The target was regulator of G-protein signaling 4 from Gallus gallus.

Target sequence: MCKGLAALPATCLKSAKDMKHRLGVLLQKSDSCDYGSSQGKKEKVSSSQRVSQEEVKKWAESLENLIHHDRGLAAFRAFLKSEYSEENIEFWVSCEDYKKTKSPAKLSTKARKIYDEFISVQATKEVNLDSCTREKTSHNMLEPTLSCFDEAQRKIFTLMEKDSYRRFLKSPYLDLVSPPRAGCGPENCKRAHAHALDCNSNIISQCA

Starting minibinder: PSPELRELIEDYDDRMRELHAMMRRFNRSMEEQFERAERARDPEREFRELLRAYDDGMRLIDGLMAENEELAREIRRALRRQ

In silico complex, binder last:
Amino acid sequence: MCKGLAALPATCLKSAKDMKHRLGVLLQKSDSCDYGSSQGKKEKVSSSQRVSQEEVKKWAESLENLIHHDRGLAAFRAFLKSEYSEENIEFWVSCEDYKKTKSPAKLSTKARKIYDEFISVQATKEVNLDSCTREKTSHNMLEPTLSCFDEAQRKIFTLMEKDSYRRFLKSPYLDLVSPPRAGCGPENCKRAHAHALDCNSNIISQCA
Amino acid sequence: PSPELRELIEDYDDRMRELHAMMRRFNRSMEEQFERAERARDPEREFRELLRAYDDGMRLIDGLMAENEELAREIRRALRRQ
Repeated sequence: MCKGLAALPATCLKSAKDMKHRLGVLLQKSDSCDYGSSQGKKEKVSSSQRVSQEEVKKWAESLENLIHHDRGLAAFRAFLKSEYSEENIEFWVSCEDYKKTKSPAKLSTKARKIYDEFISVQATKEVNLDSCTREKTSHNMLEPTLSCFDEAQRKIFTLMEKDSYRRFLKSPYLDLVSPPRAGCGPENCKRAHAHALDCNSNIISQCA
Repeated sequence: PSPELRELIEDYDDRMRELHAMMRRFNRSMEEQFERAERARDPEREFRELLRAYDDGMRLIDGLMAENEELAREIRRALRRQ
């Protein structure tokens, strides 16, 4: 017969919960010293400046709007770091900076650094490019121009737009930079539907 | 199962594999940062920053788990029809 659908191993979830508990215990001491601001002044500025709801709406409309805003870019970079896929946005940002190069003498050096970090077969932060685009970019390195990474940059943008951007819009990272919402939080609804760790044994009894 | 249902099951398996890999990396990263924070000049500040990073990462993981559960429900419905 069939086996059930896969579930997360209980040990992974336990390890994550153990970390939260360990941090809670360690920080319990700091709760007794809760008055950390000086002289009755409250340093509420620890939360960064919040963006308007209208700006957040623009970020949800396109990846371009998101990454051309300083705060949107910062949130998206943090999200991609949490997914271990920050190489794509770092490449994209590096290409934007490269195109602002004013000195022709610096083009070759800057282009080589970007190529070696992101595109070379020995790159430590290799981005996922098809072989045709990789070969064209390699050829461009013979005489680098301001546009030498444009095709690779566009393809990496499209890759992010189709995949990680969609996930970012559903992630808590967007909420972290958004203005406070009135009232009802979807978080309570989500937590009421949290997975049972052991559900895979009872879901499907049929197999091929 | 139908070819369409088989594709849903494969998609689910891929998503669960990715989620599991993400959780392993998350747990290892949190543990490494914890050890560094213990040795930091200001350990309490580092632990507070680590707790924020934990909450951020778990919020992401919770969202992905919810998406995978929705896919699992779709698969279960399709299996009942077959």

All structures here were computed rather than measured, so read every effect on binding as a prediction.

## Variant 1: positions 13 and 47

The first variant swapped D to N at position 13, in helix 1, and F to Y at position 47, in helix 2. The starting design had no reliable pose from which to read contacts. After these swaps, the binder was predicted to bind far more tightly and became the parent, the base for further swaps. N13 hydrogen-bonded to the backbone of target A6, while Y47 rested against target L23, L26 and L27. Together they may have anchored both helices.

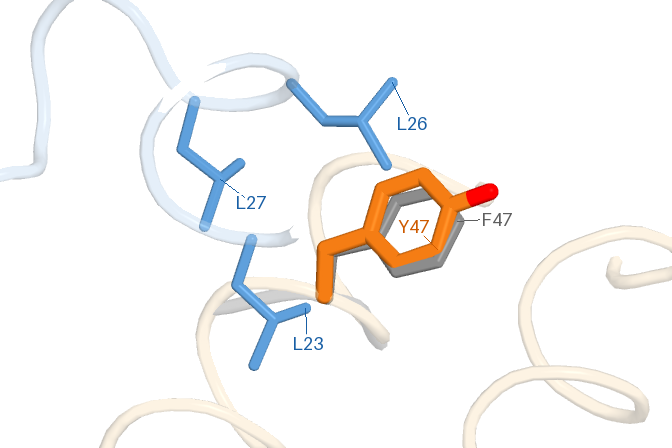
F to Y at position 47 beside target L23, L26 and L27, with the old side chain gray, the new one orange and target residues blue. Throughout, dashed lines are the polar contacts of just the one model drawn; some don't hold up in repeat predictions, and the text doesn't count them.

## Variant 2: positions 20 and 23

Helix 1 took H to G at position 20 and M to F at position 23. H20 had touched target L8, P9 and C12, and M23 target L8, C12 and L13. With both swaps, the binder was expected to bind more avidly and became the parent. G20 made little contact, but F23 kept methionine's partners and added target A16. The ring may have filled this nonpolar patch better, with glycine making room.

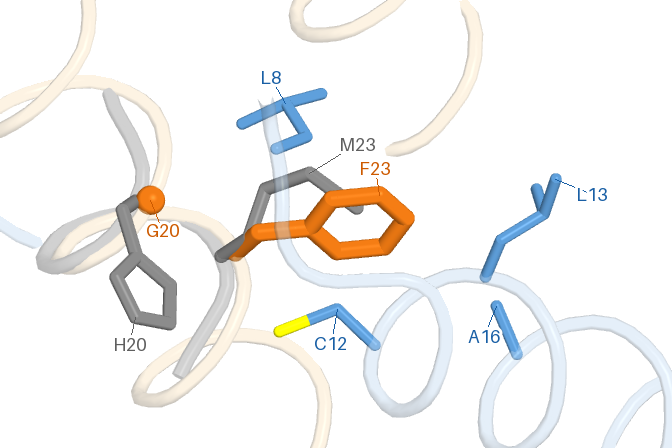
M to F at position 23 and H to G at position 20, with target L8, C12, L13 and A16.

## Variant 3: positions 12 and 21

Next came Y to H at position 12 and A to L at position 21. Y12 had packed against target L5 and A6 and hydrogen-bonded to the latter's backbone; A21 had no regular partner. In the models, this binder fell far short of the parent. No reliable pose emerged, perhaps because the shorter histidine could not reproduce tyrosine's contacts.

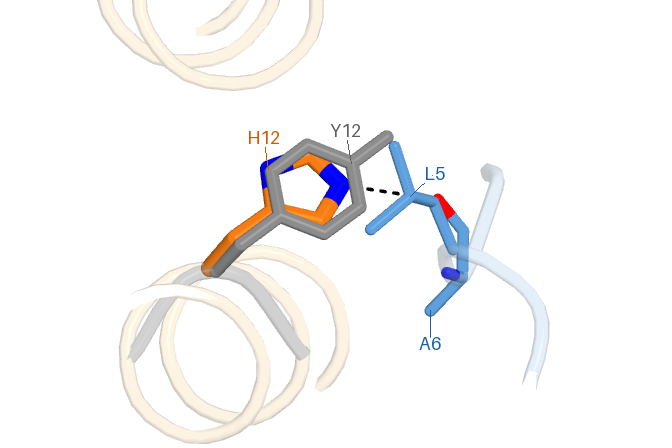
Y to H at position 12, with target L5 and A6.

## Variant 4: positions 21 and 38

A to L at position 21 returned alongside E to R at position 38. Neither old residue had consistently touched the target. The computed result was probably weaker binding, so the parent stayed. The new residues found no partners either, and although the pose shifted, the contacts offered no clear explanation.

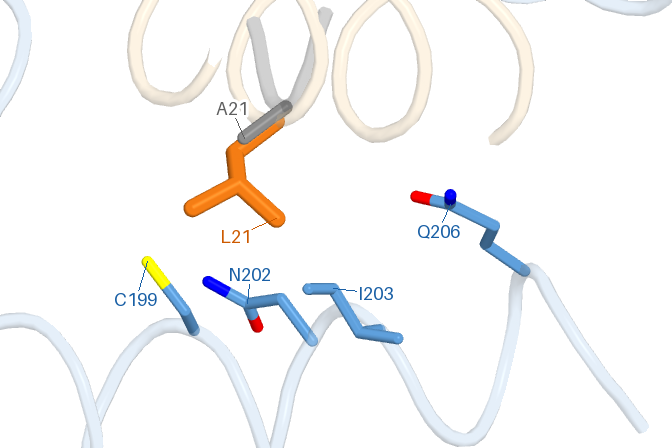
A to L at position 21, with target C199, N202, I203 and Q206.

## Variant 5: positions 17, 31, 52 and 60

The swaps were R to H at position 17, E to Y at position 31, R to S at position 52 and L to R at position 60. R17's backbone had hydrogen-bonded to target N128, E31 had salt-bridged target R22, R52 had grazed target S38 and G40, and L60 had touched target E83.

The swaps yielded a binder predicted to grip less firmly than the parent. Every new residue found partners, including a salt bridge from R60 to target E83. However, the bridge to target R22 vanished, and in the shifted pose binder Y12 lost its hold on target L5 and A6. Those losses may have outweighed the gains.

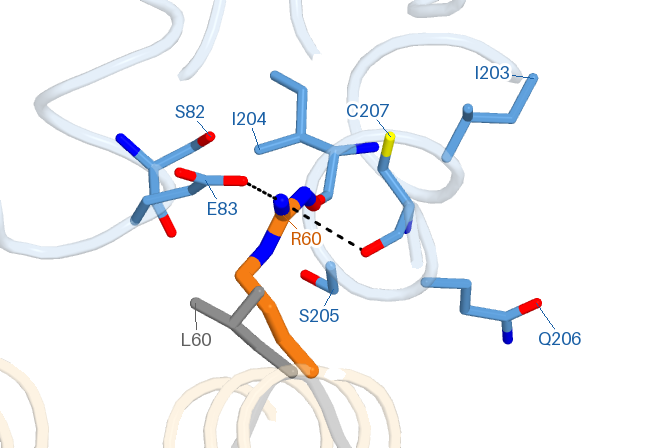
L to R at position 60, with target S82, E83, I204, S205 and C207.

## Variant 6: positions 27 and 51

This variant combined N to V at position 27 with L to D at position 51. N27 had hydrogen-bonded to the backbone of target C12, and L51 had leaned on target L23 and L27. The pair was predicted to weaken binding greatly and left no dependable pose. Valine's side chain cannot hydrogen-bond, and aspartate brings charge among leucines, so either could have been responsible.

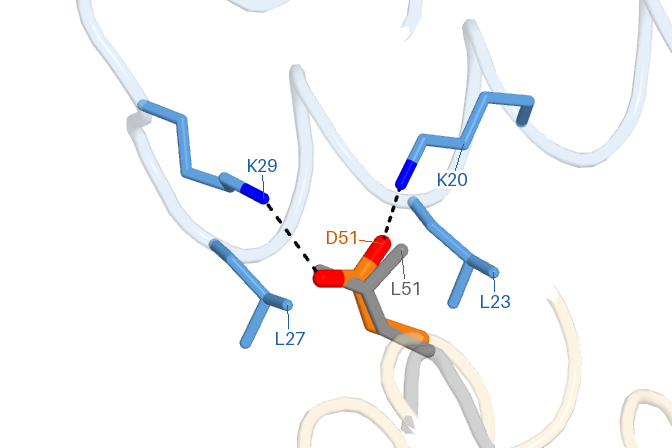
L to D at position 51, with target K20, L23, L27 and K29.

## Variant 7: positions 15 and 27

Here R to K at position 15 accompanied N to H at position 27. R15 had salt-bridged target D163 and bonded to the backbone of target K162; N27 had met target C12 and S15. After these swaps, the modeled binder bound far more loosely, with no settled pose. The bulkier histidine may have fitted asparagine's site poorly, though it was not tested alone.

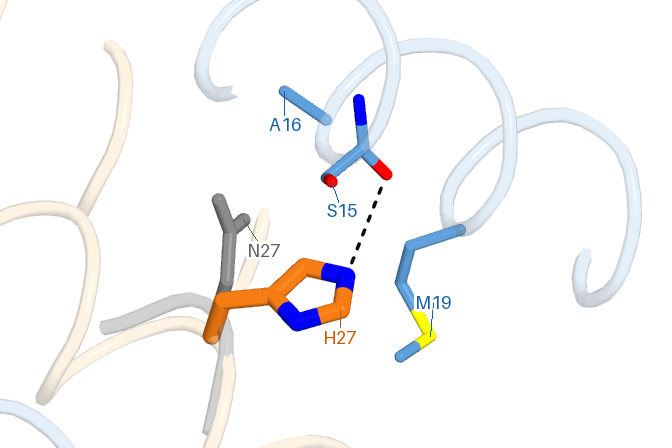
N to H at position 27, with target S15, A16 and M19.

## Variant 8: positions 21, 34, 38 and 53

A to L at position 21 and E to R at position 38 were joined by F to L at position 34 and A to E at position 53. Only F34 had made lasting contacts, with target M19, R22, L23 and L26.

With these swaps, the binder was expected to bind more avidly and became the parent. E53 salt-bridged target K81, L34 kept only target M19, and R38 sat near the like-charged target R22. Given variant 4, the gain plausibly came from the new charge pair, the smaller residue at position 34, or both.

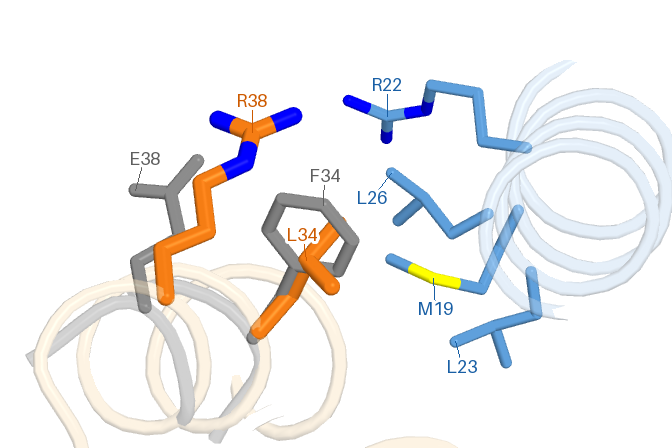
F to L at position 34 and E to R at position 38, with target M19, R22, L23 and L26.

## Variant 9: positions 15 and 47

The swaps were R to F at position 15 and Y to M at position 47. In this parent, R15 had hydrogen-bonded to the backbone of target L176, S178 and P179, while Y47 had covered target L26 and L27. This binder was predicted to trail the parent by a wide margin. It lacked a reliable pose, possibly through losing arginine's hydrogen bonds or tyrosine's broad ring.

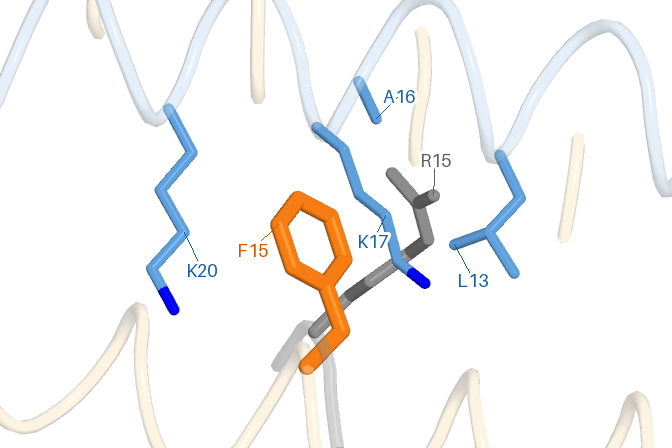
R to F at position 15, with target L13, A16, K17 and K20.

## Variant 10: positions 1, 11, 15 and 18

This variant carried P to M at position 1, D to E at position 11, R to K at position 15 and E to Q at position 18. P1 had been free, D11 had salt-bridged target R181, R15 had held the backbone nearby, and E18 had touched target P172.

Computed binding was essentially unaltered, and the parent stayed. E11 lost its partner, but K15 bridged to target D163 and Q18 hydrogen-bonded to target E87, so the changes may have canceled out. Lysine's acceptability here pointed toward H27 as the trouble in variant 7.

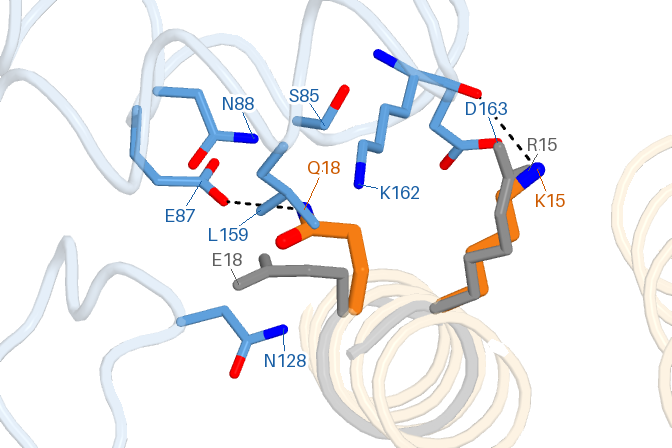
R to K at position 15 and E to Q at position 18, with target E87, K162 and D163.

## Variant 11: positions 15 and 75

R to I at position 15 came with I to L at position 75. R15 had bonded to the target backbone, and I75 had touched target L5. The swaps yielded a binder predicted to grip far less firmly, with no trustworthy pose. As in variant 9, losing the positive charge at position 15 may have mattered, though a second swap again clouded the cause.

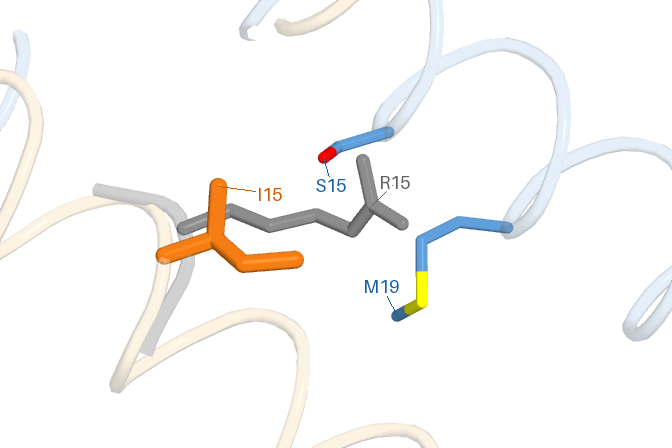
R to I at position 15, with target S15 and M19.

## Variant 12: positions 16 and 31

Helix 1 took M to W at position 16 and E to Y at position 31. M16 had lain along target A6, A7 and L8, while E31 had touched target M19 and bridged to target R22. The pair was predicted to weaken binding sharply, and no clear pose remained. Y31 had allowed a pose in variant 5, so tryptophan's bulk may have compounded the lost bridge.

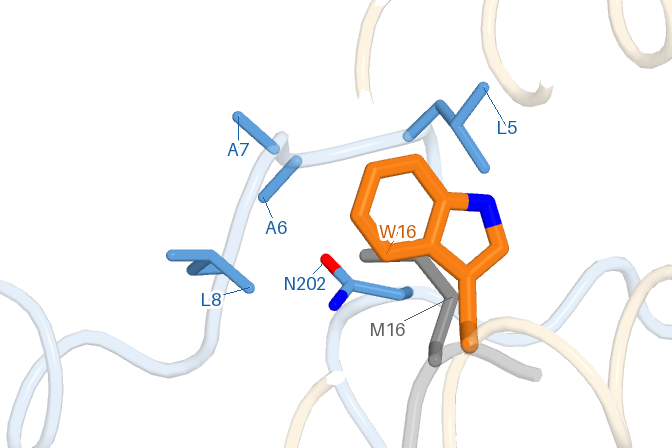
M to W at position 16, with target L5, A6, A7 and L8.

## Variant 13: positions 14 and 56

The swaps were D to I at position 14 and D to A at position 56. D14 had salt-bridged target R181; D56 had no steady partner. Afterward, the binder was predicted to bind more tightly and became the parent. A56 stayed free, while I14 hydrogen-bonded through its backbone to target N128. In the shifted pose, binder R15 regained target D163 and binder E18 bonded to target N88 and N128, suggesting an indirect benefit.

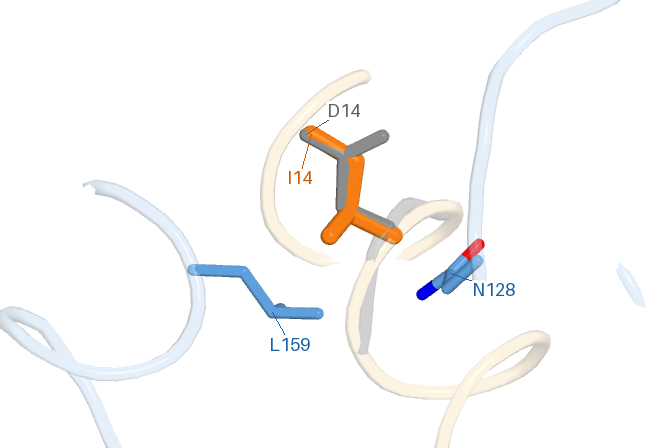
D to I at position 14, with target N128 and L159.

## Variant 14: positions 30 and 31

M to I at position 30 was paired with E to R at position 31. Both old residues had packed against target M19, and E31 had bridged to target R22. In the models, this binder greatly underperformed the parent and had no reliable pose. The charge reversal plausibly turned attraction into repulsion, though branched isoleucine may also have packed poorly.

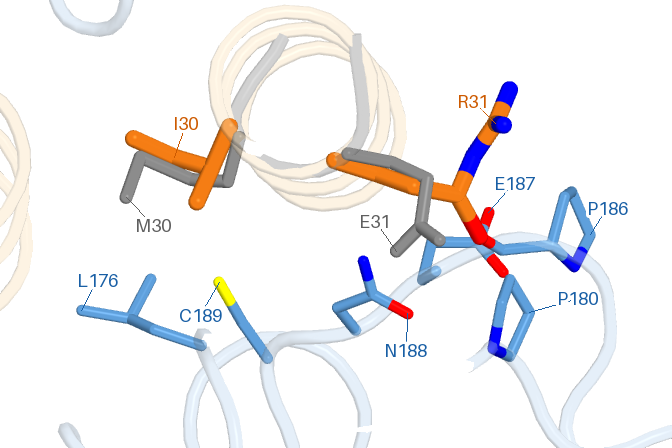
E to R at position 31 and M to I at position 30, with target L176, P180, P186 and E187.

## What the predictions favored

Variant 13 was the best overall, predicted to bind far better than the start. It combined the swaps of variants 1, 2, 8 and 13.

Final sequence: PSPELRELIEDYNIRMRELGLMFRRFNRSMEEQLERARRARDPEREYRELLREYDAGMRLIDGLMAENEELAREIRRALRRQ

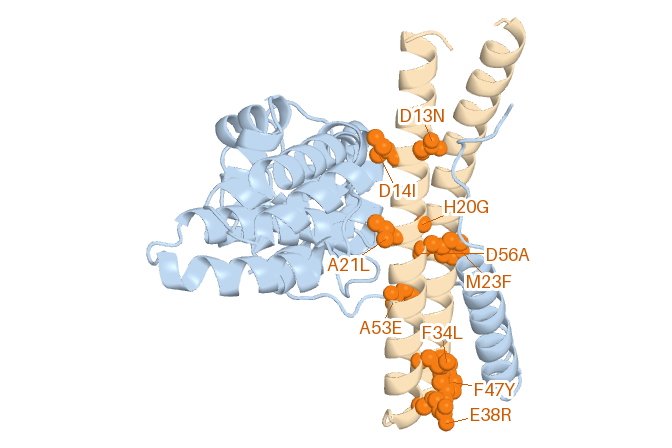
The final complex, with the target pale blue, the binder pale orange and side chains that differ from the start as orange spheres.

The predictions favored covering the target's nonpolar residues from L5 to L27 with aromatic side chains at binder positions 12, 23 and 47, methionine at 16 and leucine at 51. Binder Y12, N13 and N27 added hydrogen bonds to the target backbone. Complementary charges completed the fit, with an acid at position 31 facing target R22 and a base at 15 facing target D163.

Since swaps always came in groups, the things to avoid remained inferences: histidine at 12, nonpolar residues at 15, extra bulk at 16, charge at 51, and replacing binder N27 or E31.